# Mutating a minibinder against Geoglobus thioredoxin

The target is thioredoxin from Geoglobus.

Target sequence: MGLMDRLFRRGENAAGRPISVDHSSFDEILKSSRYAVVDFWGKNCPPCEAMEPILKKLAREYEGEVIFLKVNAASSQEISRRFRVKSVPAFLFFENGRLKGRRVGAMSYEAFKKWVESMMS

Starting minibinder sequence: QSFIEKLKKAKTKEEKIAVVKDLIAEIKKDDPEKISDYLKSHGYTVLVTKDDDGNYIVWIEAPDGSQYLLREEGDKIKLRAFPNYFFNQ

In silico complex, binder last:
Amino acid sequence: MGLMDRLFRRGENAAGRPISVDHSSFDEILKSSRYAVVDFWGKNCPPCEAMEPILKKLAREYEGEVIFLKVNAASSQEISRRFRVKSVPAFLFFENGRLKGRRVGAMSYEAFKKWVESMMS
Amino acid sequence: QSFIEKLKKAKTKEEKIAVVKDLIAEIKKDDPEKISDYLKSHGYTVLVTKDDDGNYIVWIEAPDGSQYLLREEGDKIKLRAFPNYFFNQ
């Protein structure tokens, strides 16, 4: 069973770790997920680096329920412009492929988890 | 001297590294949330995290926009300093 099969296996697309995406896969994955968190990050971004363990922990915790995606804001400028992402880190929450909320700037694990839970309710 | 006073006095990258290494030692001895709350009360933004290997990663943004990223790598501590960095919002 390959990596892609494990990620898209029969509607179970909320992997237990953040997944890097670009324009070729972004919309497909968002449409196939009930809940998604999209992390816009950039090179030479200290708060982005500090968020990495938090996002890994949350992705594991919400495996099968919320998919966590990573988008390099500079290399995916079309996506960044579409959602008006002007600074990193930025976090967008999608429900059934539609933008429901956003946060700009680093968050603690507790703040992030609280935000995700509020977006799911 | 408090961490904040020491950091304000530090002019070179090497001096700043020394001050922040002391902060990591404090975080390991104490409750990192108490240290974070103290710094936040003085206008600093602080995020303390641990990776899967138990290494600390600490991000600090000073009121003047200066940023520091500390990473534990086993027994070593690496510090990157970013004067006037914009990605704090």

All structures and binding outcomes here are computed predictions, and none has been tested by experiment.

## Round 1: W59K, L69K, R80T

In comparison to the starting design, the binder carrying W59K, L69K and R80T shows a large loss of predicted affinity. In the starting binder, strand residue W59 packs against target P46, P47 and A106, L69 rests on target P46 and E49, and R80 forms a salt bridge with E49. The variant cannot be placed reliably. Lysines probably suit the nonpolar prolines poorly, and threonine has no charge to offer E49.

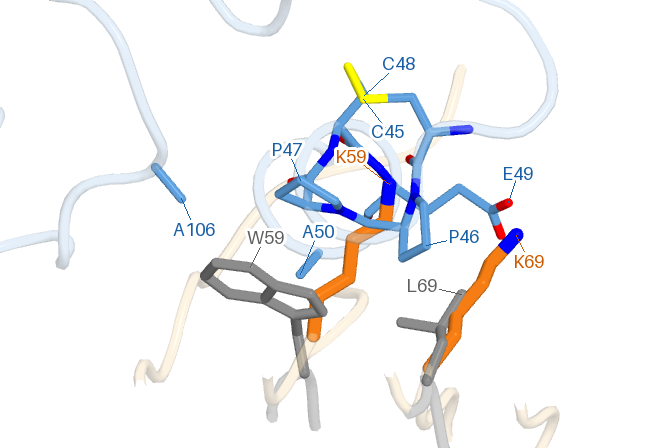
W59K and L69K on the earlier pose near target P46, P47, E49 and A106, with old side chains gray, new ones orange and target residues blue. In every panel, a dashed line is a polar contact in that particular model; the text counts only contacts that most of the models share.

## Round 2: K50H, L69E, R71E

The K50H, L69E, R71E variant is predicted to leave the binder much less able to bind. Binder K50 only grazes target P53, but L69 lies against target E49 and R71 pairs with its charge. No dependable pose emerges, plausibly because the new glutamates would crowd negative charge around E49.

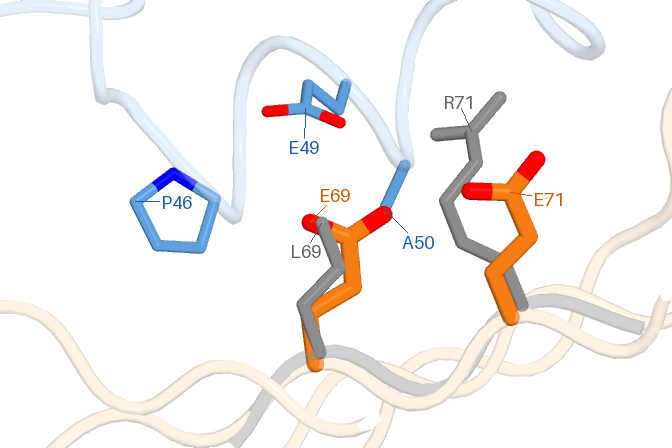
L69E and R71E on the earlier pose, beside target P46, E49 and A50.

## Round 3: D52L, I57L, F82N

The computed verdict on D52L, I57L and F82N is sharply reduced binding. Binder loop residue D52 forms a salt bridge with target R60, I57 sits on target A50 and P53, and F82 covers target P46. The variant's position is uncertain. Losing the acid and the aromatic ring could each be costly, and even leucine branches differently from isoleucine.

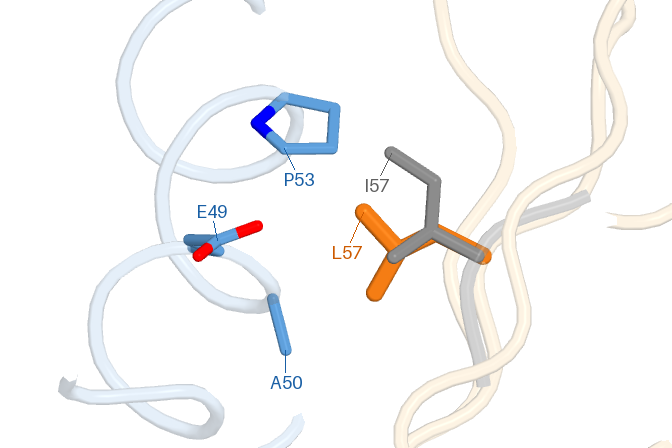
I57L beside target E49, A50 and P53.

## Round 4: K50N, Q67S, Q89Y

Against the best design so far, the binder carrying K50N, Q67S and Q89Y shows a steep drop in predicted affinity. Binder K50 brushes target P53, Q67 brushes target P46 and P47, and the terminal Q89 has no lasting partner. The variant has no reliable pose, and such faint original contacts do not explain the loss.

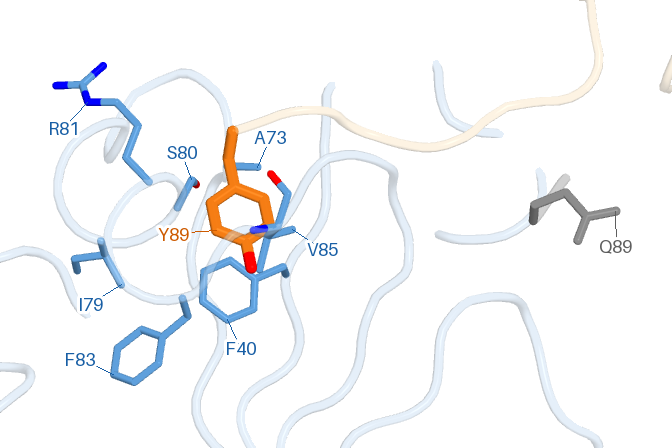
Q89Y on the earlier pose, with target residues including F40, I79, F83 and V85.

## Round 5: K50S, D52N, L69I

The K50S, D52N, L69I variant is expected to bind far less well. Binder K50 has little contact to lose, but D52N removes the charge that pairs with target R60, and L69I reshapes the side chain lying on target P46 and E49. With no trustworthy pose, either change remains a possible cause, although both preserve size.

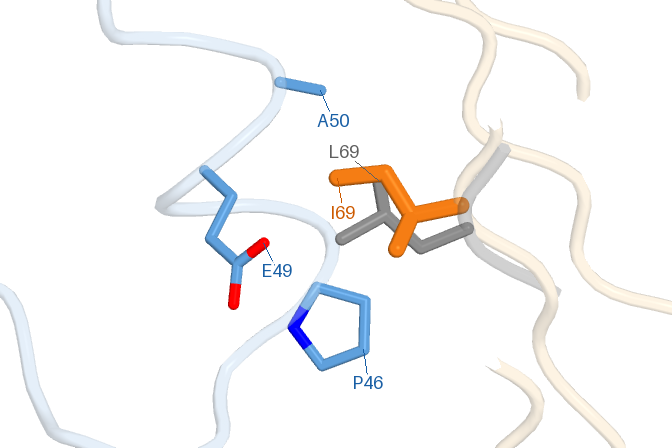
L69I beside target P46, E49 and A50.

## Round 6: Q67W, R80Y, Q89V

The predicted verdict on Q67W, R80Y and Q89V is reduced binding. Binder Q67 lies at the edge of target P46 and P47, where tryptophan adds considerable bulk, while Q89 has no regular contact. The variant does not settle into a clear pose. Tyrosine cannot reproduce the salt bridge from binder R80 to target E49, which may contribute.

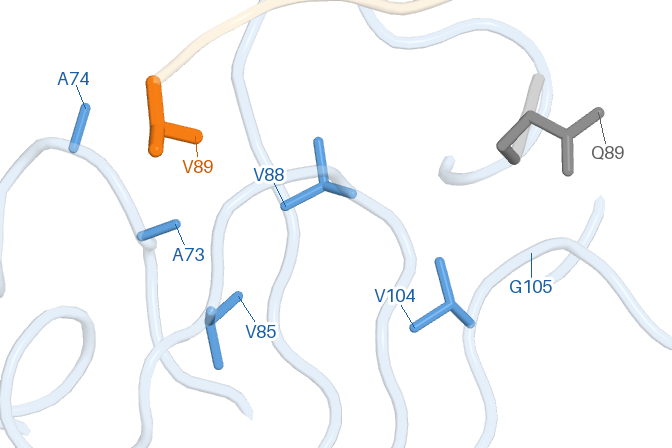
Q89V on the earlier pose, with target residues including A73, V85, V88 and V104.

## Round 7: W59V, L69M, F86W

Compared with the best design so far, the binder carrying W59V, L69M and F86W suffers a large loss of modelled affinity. Binder W59 and L69 share target P46, while loop residue F86 has no steady partner. The variant's placement is unresolved. All the replacements are hydrophobic, so shape may matter: valine offers much less surface than tryptophan, and methionine is more flexible than leucine.

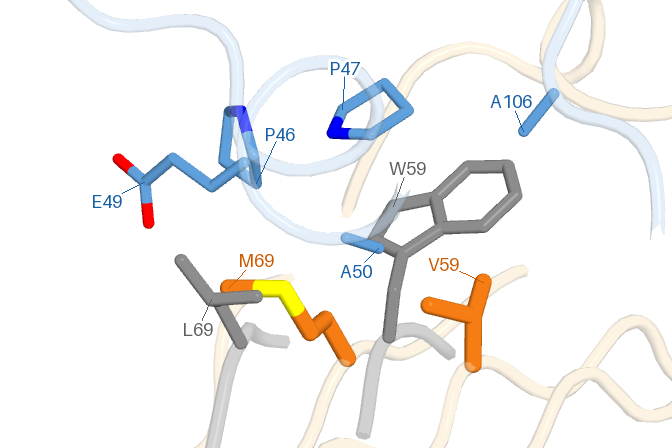
W59V and L69M beside target P46, P47, E49, A50 and A106.

## Round 8: I35E, Y38F, E61Q

The I35E, Y38F, E61Q variant is predicted to leave the binder much better able to bind. None of the original residues holds a steady contact. Now binder E35, in a loop, packs against target K57 and forms a salt bridge with it, while F38, on the first strand, packs against target A106 and M107. Binder Q61 remains unengaged.

The pose also shifts. Binder S36 gains a hydrogen bond to the backbone of target Y109, Q67 settles onto target P46, and L47 trades target I54 and S108 for M51. An acid complements the lysine, and a ring without a hydroxyl plausibly suits the nonpolar patch, but the credit cannot be divided. All three mutations carry forward.

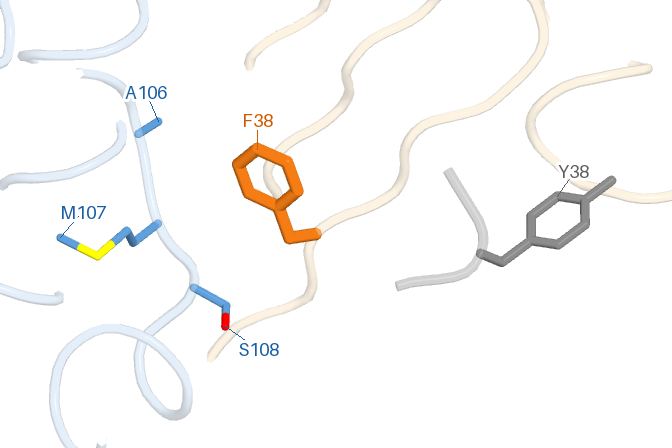
Y38F beside target A106, M107 and S108, with the earlier binder laid onto the variant's pose.

## Round 9: F38P, R71P, F82Y

The computed verdict on F38P, R71P and F82Y is greatly reduced binding. The mutations remove binder F38's ring from target A106 and M107, remove R71's charge from target E49, and add a hydroxyl to the ring on target P46. No clear pose is found. Proline lacks the backbone NH used in strand pairing, so the binder's sheet may also suffer.

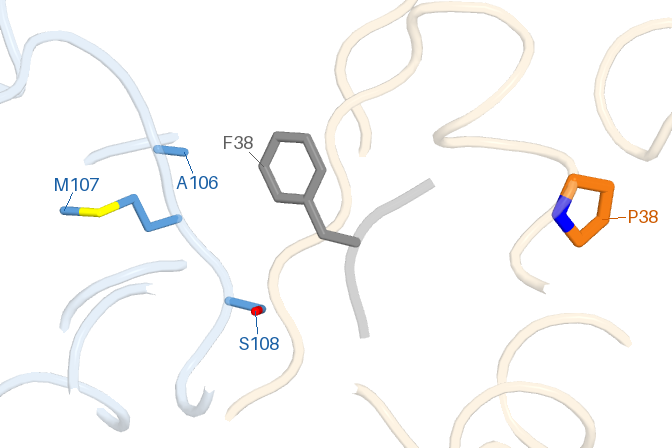
F38P on the earlier pose, beside target A106, M107 and S108.

## Round 10: F38H, D51E, R71Q

Relative to the best design so far, the binder carrying F38H, D51E and R71Q shows a large fall in predicted affinity. Binder F38 rests on target A106 and M107, D51 on target P53, and R71 pairs with target E49. The variant cannot be positioned with confidence. Histidine is probably too polar or small for F38's patch, and glutamine cannot form R71's salt bridge.

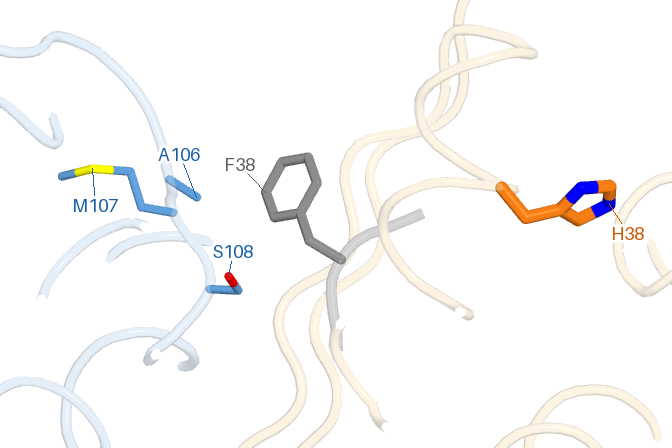
F38H on the earlier pose, beside target A106, M107 and S108.

## Round 11: L47E, K50Q, Q67I

The L47E, K50Q, Q67I variant is expected to be a far weaker binder. Binder strand residue L47 packs against target A50 and M51, K50 skims target P53 and K57, and Q67 leans on target P46. The variant has no dependable pose. Burying glutamate against alanine and methionine is a likely cost, though it is not tested alone.

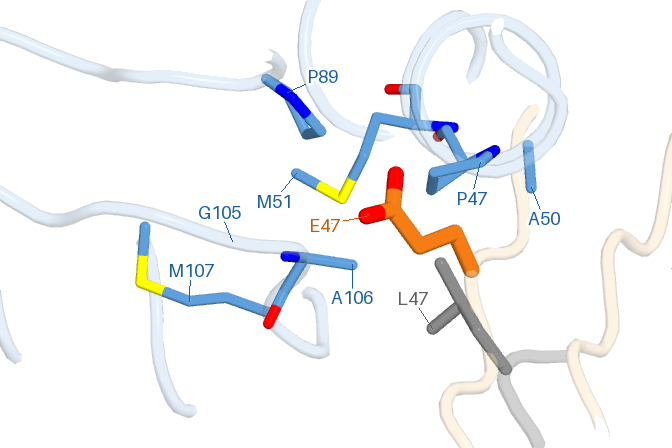
L47E on the earlier pose, among target residues including P47, A50, M51 and M107.

## Round 12: E35D, F38M, W59V

The predicted verdict on E35D, F38M and W59V is much weaker binding. Each replacement keeps its partners: binder D35 forms the salt bridge with target K57, M38 touches target A106 and M107, and V59 touches target P46 and P47.

Nearby, binder L47 loses target M51, and T49 and I57 lose target P53, while T49 picks up target A50 and F82 picks up target N44. The smaller side chains may reach the same residues yet fit them less closely.

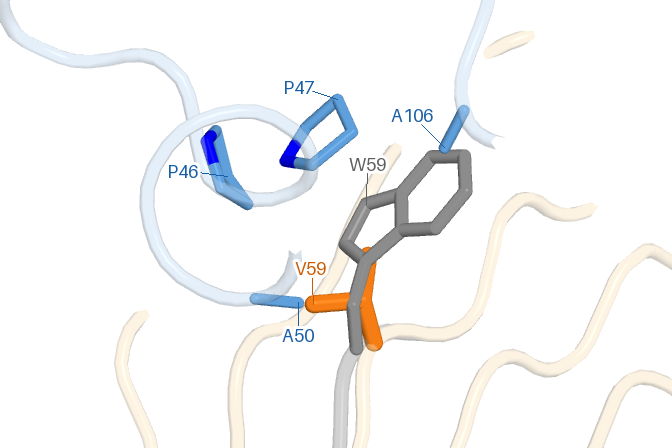
W59V beside target P46, P47, A50 and A106.

## Round 13: F38N, L47V, T49I

In comparison to the best design so far, the binder carrying F38N, L47V and T49I shows a large loss of computed affinity. Binder T49 hydrogen bonds to the backbone of target A50 and packs against P53 and I54, and isoleucine lacks its hydroxyl. The other mutations trim nonpolar surface facing target A106 and M107 (binder 38) and A50 and M51 (binder 47). Any of these could contribute, as no reliable pose results.

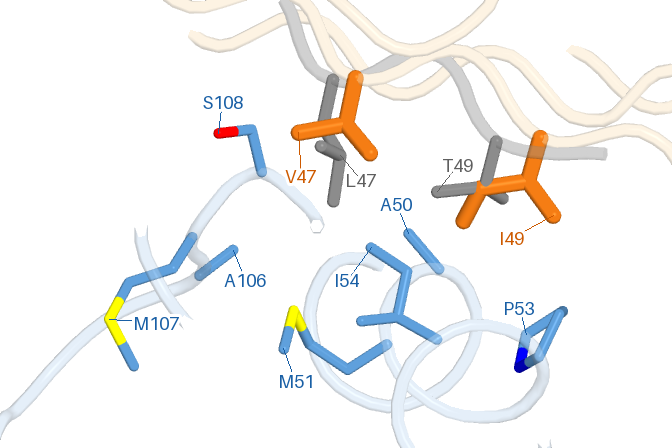
T49I and L47V near target A50, M51, P53, I54 and M107.

## Round 14: D31N, L70F, F86L

The D31N, L70F, F86L variant is predicted to leave the binder better able to bind. Binder positions 31 and 86 are in loops and 70 is on a strand, and none touches the target consistently before or after. Contacts therefore do not explain the gain, which may arise within the binder. These mutations join those from round 8 in the best design so far.

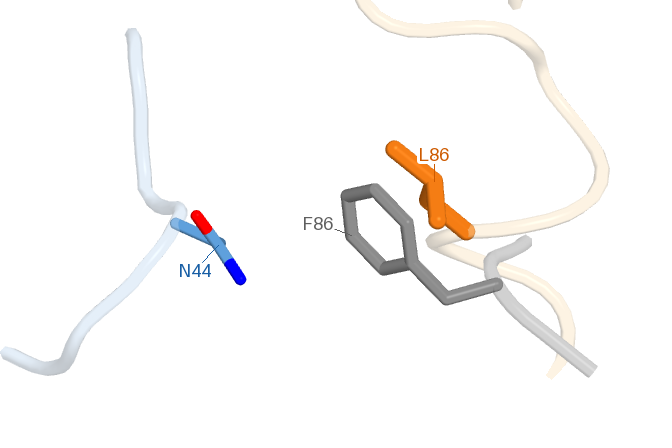
F86L near target N44.

## Round 15: E35L, R80D, F87L

The computed verdict on E35L, R80D and F87L is severely reduced binding. In the best design so far, binder E35 pairs with target K57 and packs against Y109, R80 pairs with target E49, and F87 rests on target P46. The variant's pose is uncertain. Leucine cannot answer K57's charge, aspartate would be expected to repel E49, and F87L takes a ring away from the proline.

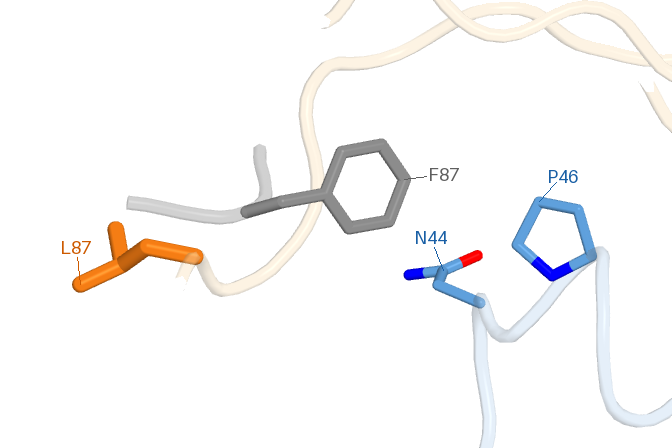
F87L on the earlier pose, near target N44 and P46.

## Round 16: E35Y, R71Y, F82L

Against the best design so far, the binder carrying E35Y, R71Y and F82L shows a major loss of predicted affinity. Binder Y35 still packs on target K57, but without the salt bridge or the contact with target Y109. Binder Y71 loses hold of target E49, while L82 stays on target P46. Binder S36 gives up a hydrogen bond to target E110 and touches I54 instead. The retained packing apparently cannot make up for the lost polar pairings.

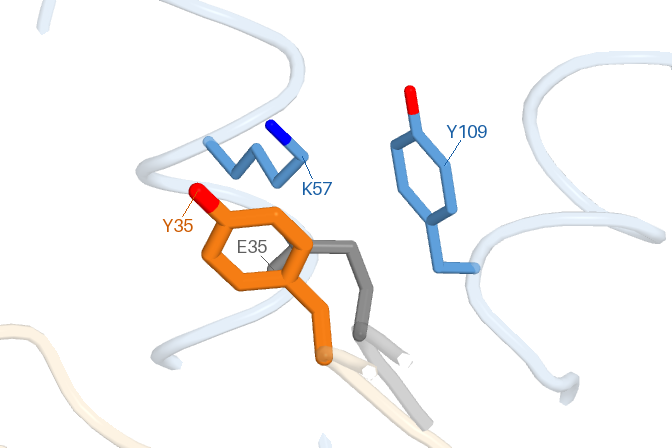
E35Y beside target K57 and Y109.

## Round 17: L39S, W59F, R80E

The L39S, W59F, R80E variant is expected to bind much more weakly. Binder position 39 makes no steady contact in either form. Binder F59 keeps target P46 and P47 but no longer reaches A106, and F38 loses A106 too. Binder E80 puts a negative charge close to target E49 in place of R80's salt bridge. Repulsion and thinner packing probably both contribute.

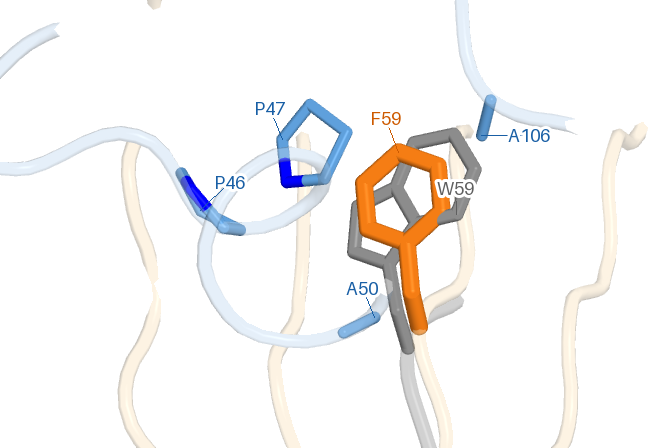
W59F beside target P46, P47, A50 and A106.

## Round 18: W59F, L69M, R80F

The predicted verdict on W59F, L69M and R80F is greatly reduced binding. Binder W59 spans target P46, P47 and A106, while L69 packs against target E49 and R80 pairs with its charge. The variant has no reliable placement. Unlike round 17, no acid is introduced, which suggests that the smaller ring, the missing positive charge or the change at 69 can be costly without added repulsion.

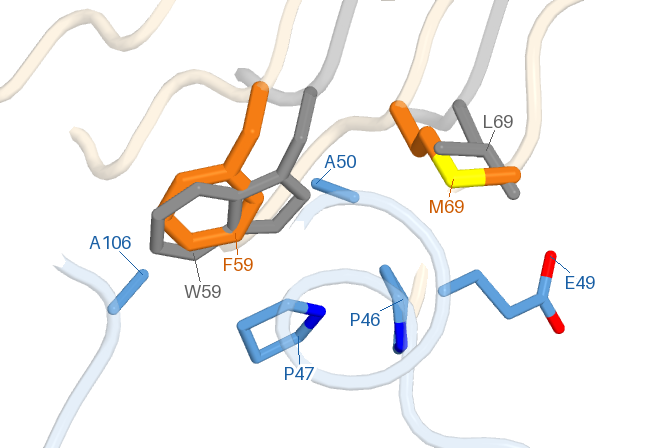
W59F and L69M beside target P46, P47, E49, A50 and A106.

## The final design and what the target wants

The best design overall comes from round 14 and carries D31N, I35E, Y38F, E61Q, L70F and F86L. It is predicted to bind far better than the starting design, with a confidently modelled interface.

Final minibinder sequence: QSFIEKLKKAKTKEEKIAVVKDLIAEIKKDNPEKESDFLKSHGYTVLVTKDDDGNYIVWIQAPDGSQYLFREEGDKIKLRAFPNYLFNQ

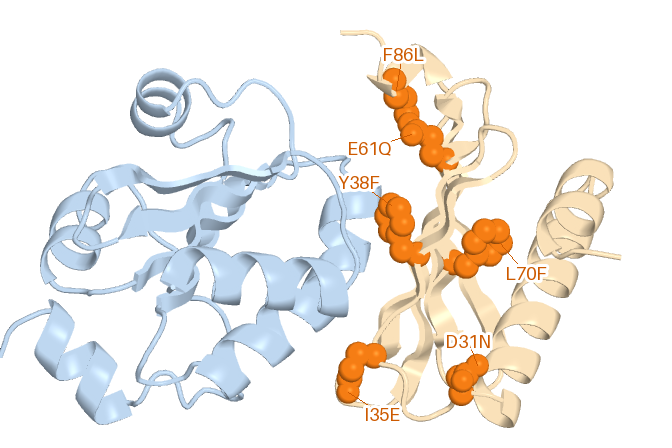
The final complex, with the target pale blue, the binder pale orange and side chains that differ from the start as orange spheres.

Mutations always come in groups here, so preferences at single positions are inferences. The predictions favor broad nonpolar cover, with binder W59 across target P46, P47 and A106, and binder F82, F87 and Q67 around P46. They also favor binder F38 on target A106 and M107, L47 on target A50 and M51, and I57 on target A50 and P53.

Around that core, the predictions favor complementary charges: binder R71 and R80 against target E49, with L69 packed alongside, binder E35 against target K57, and binder D52 against target R60. Small hydroxyl side chains complete the interface, with binder T49 hydrogen bonding to the backbone of target A50, and binder S36 to target E110 and the Y109 backbone.

The predictions disfavor acids near target E49, neutral replacements for the salt-bridging residues, smaller or charged side chains on the nonpolar patches, and prolines in the binder's strands. Even conservative swaps at the interface appear in variants predicted to bind much worse, whereas both predicted gains come from changing positions that have no steady target contact beforehand.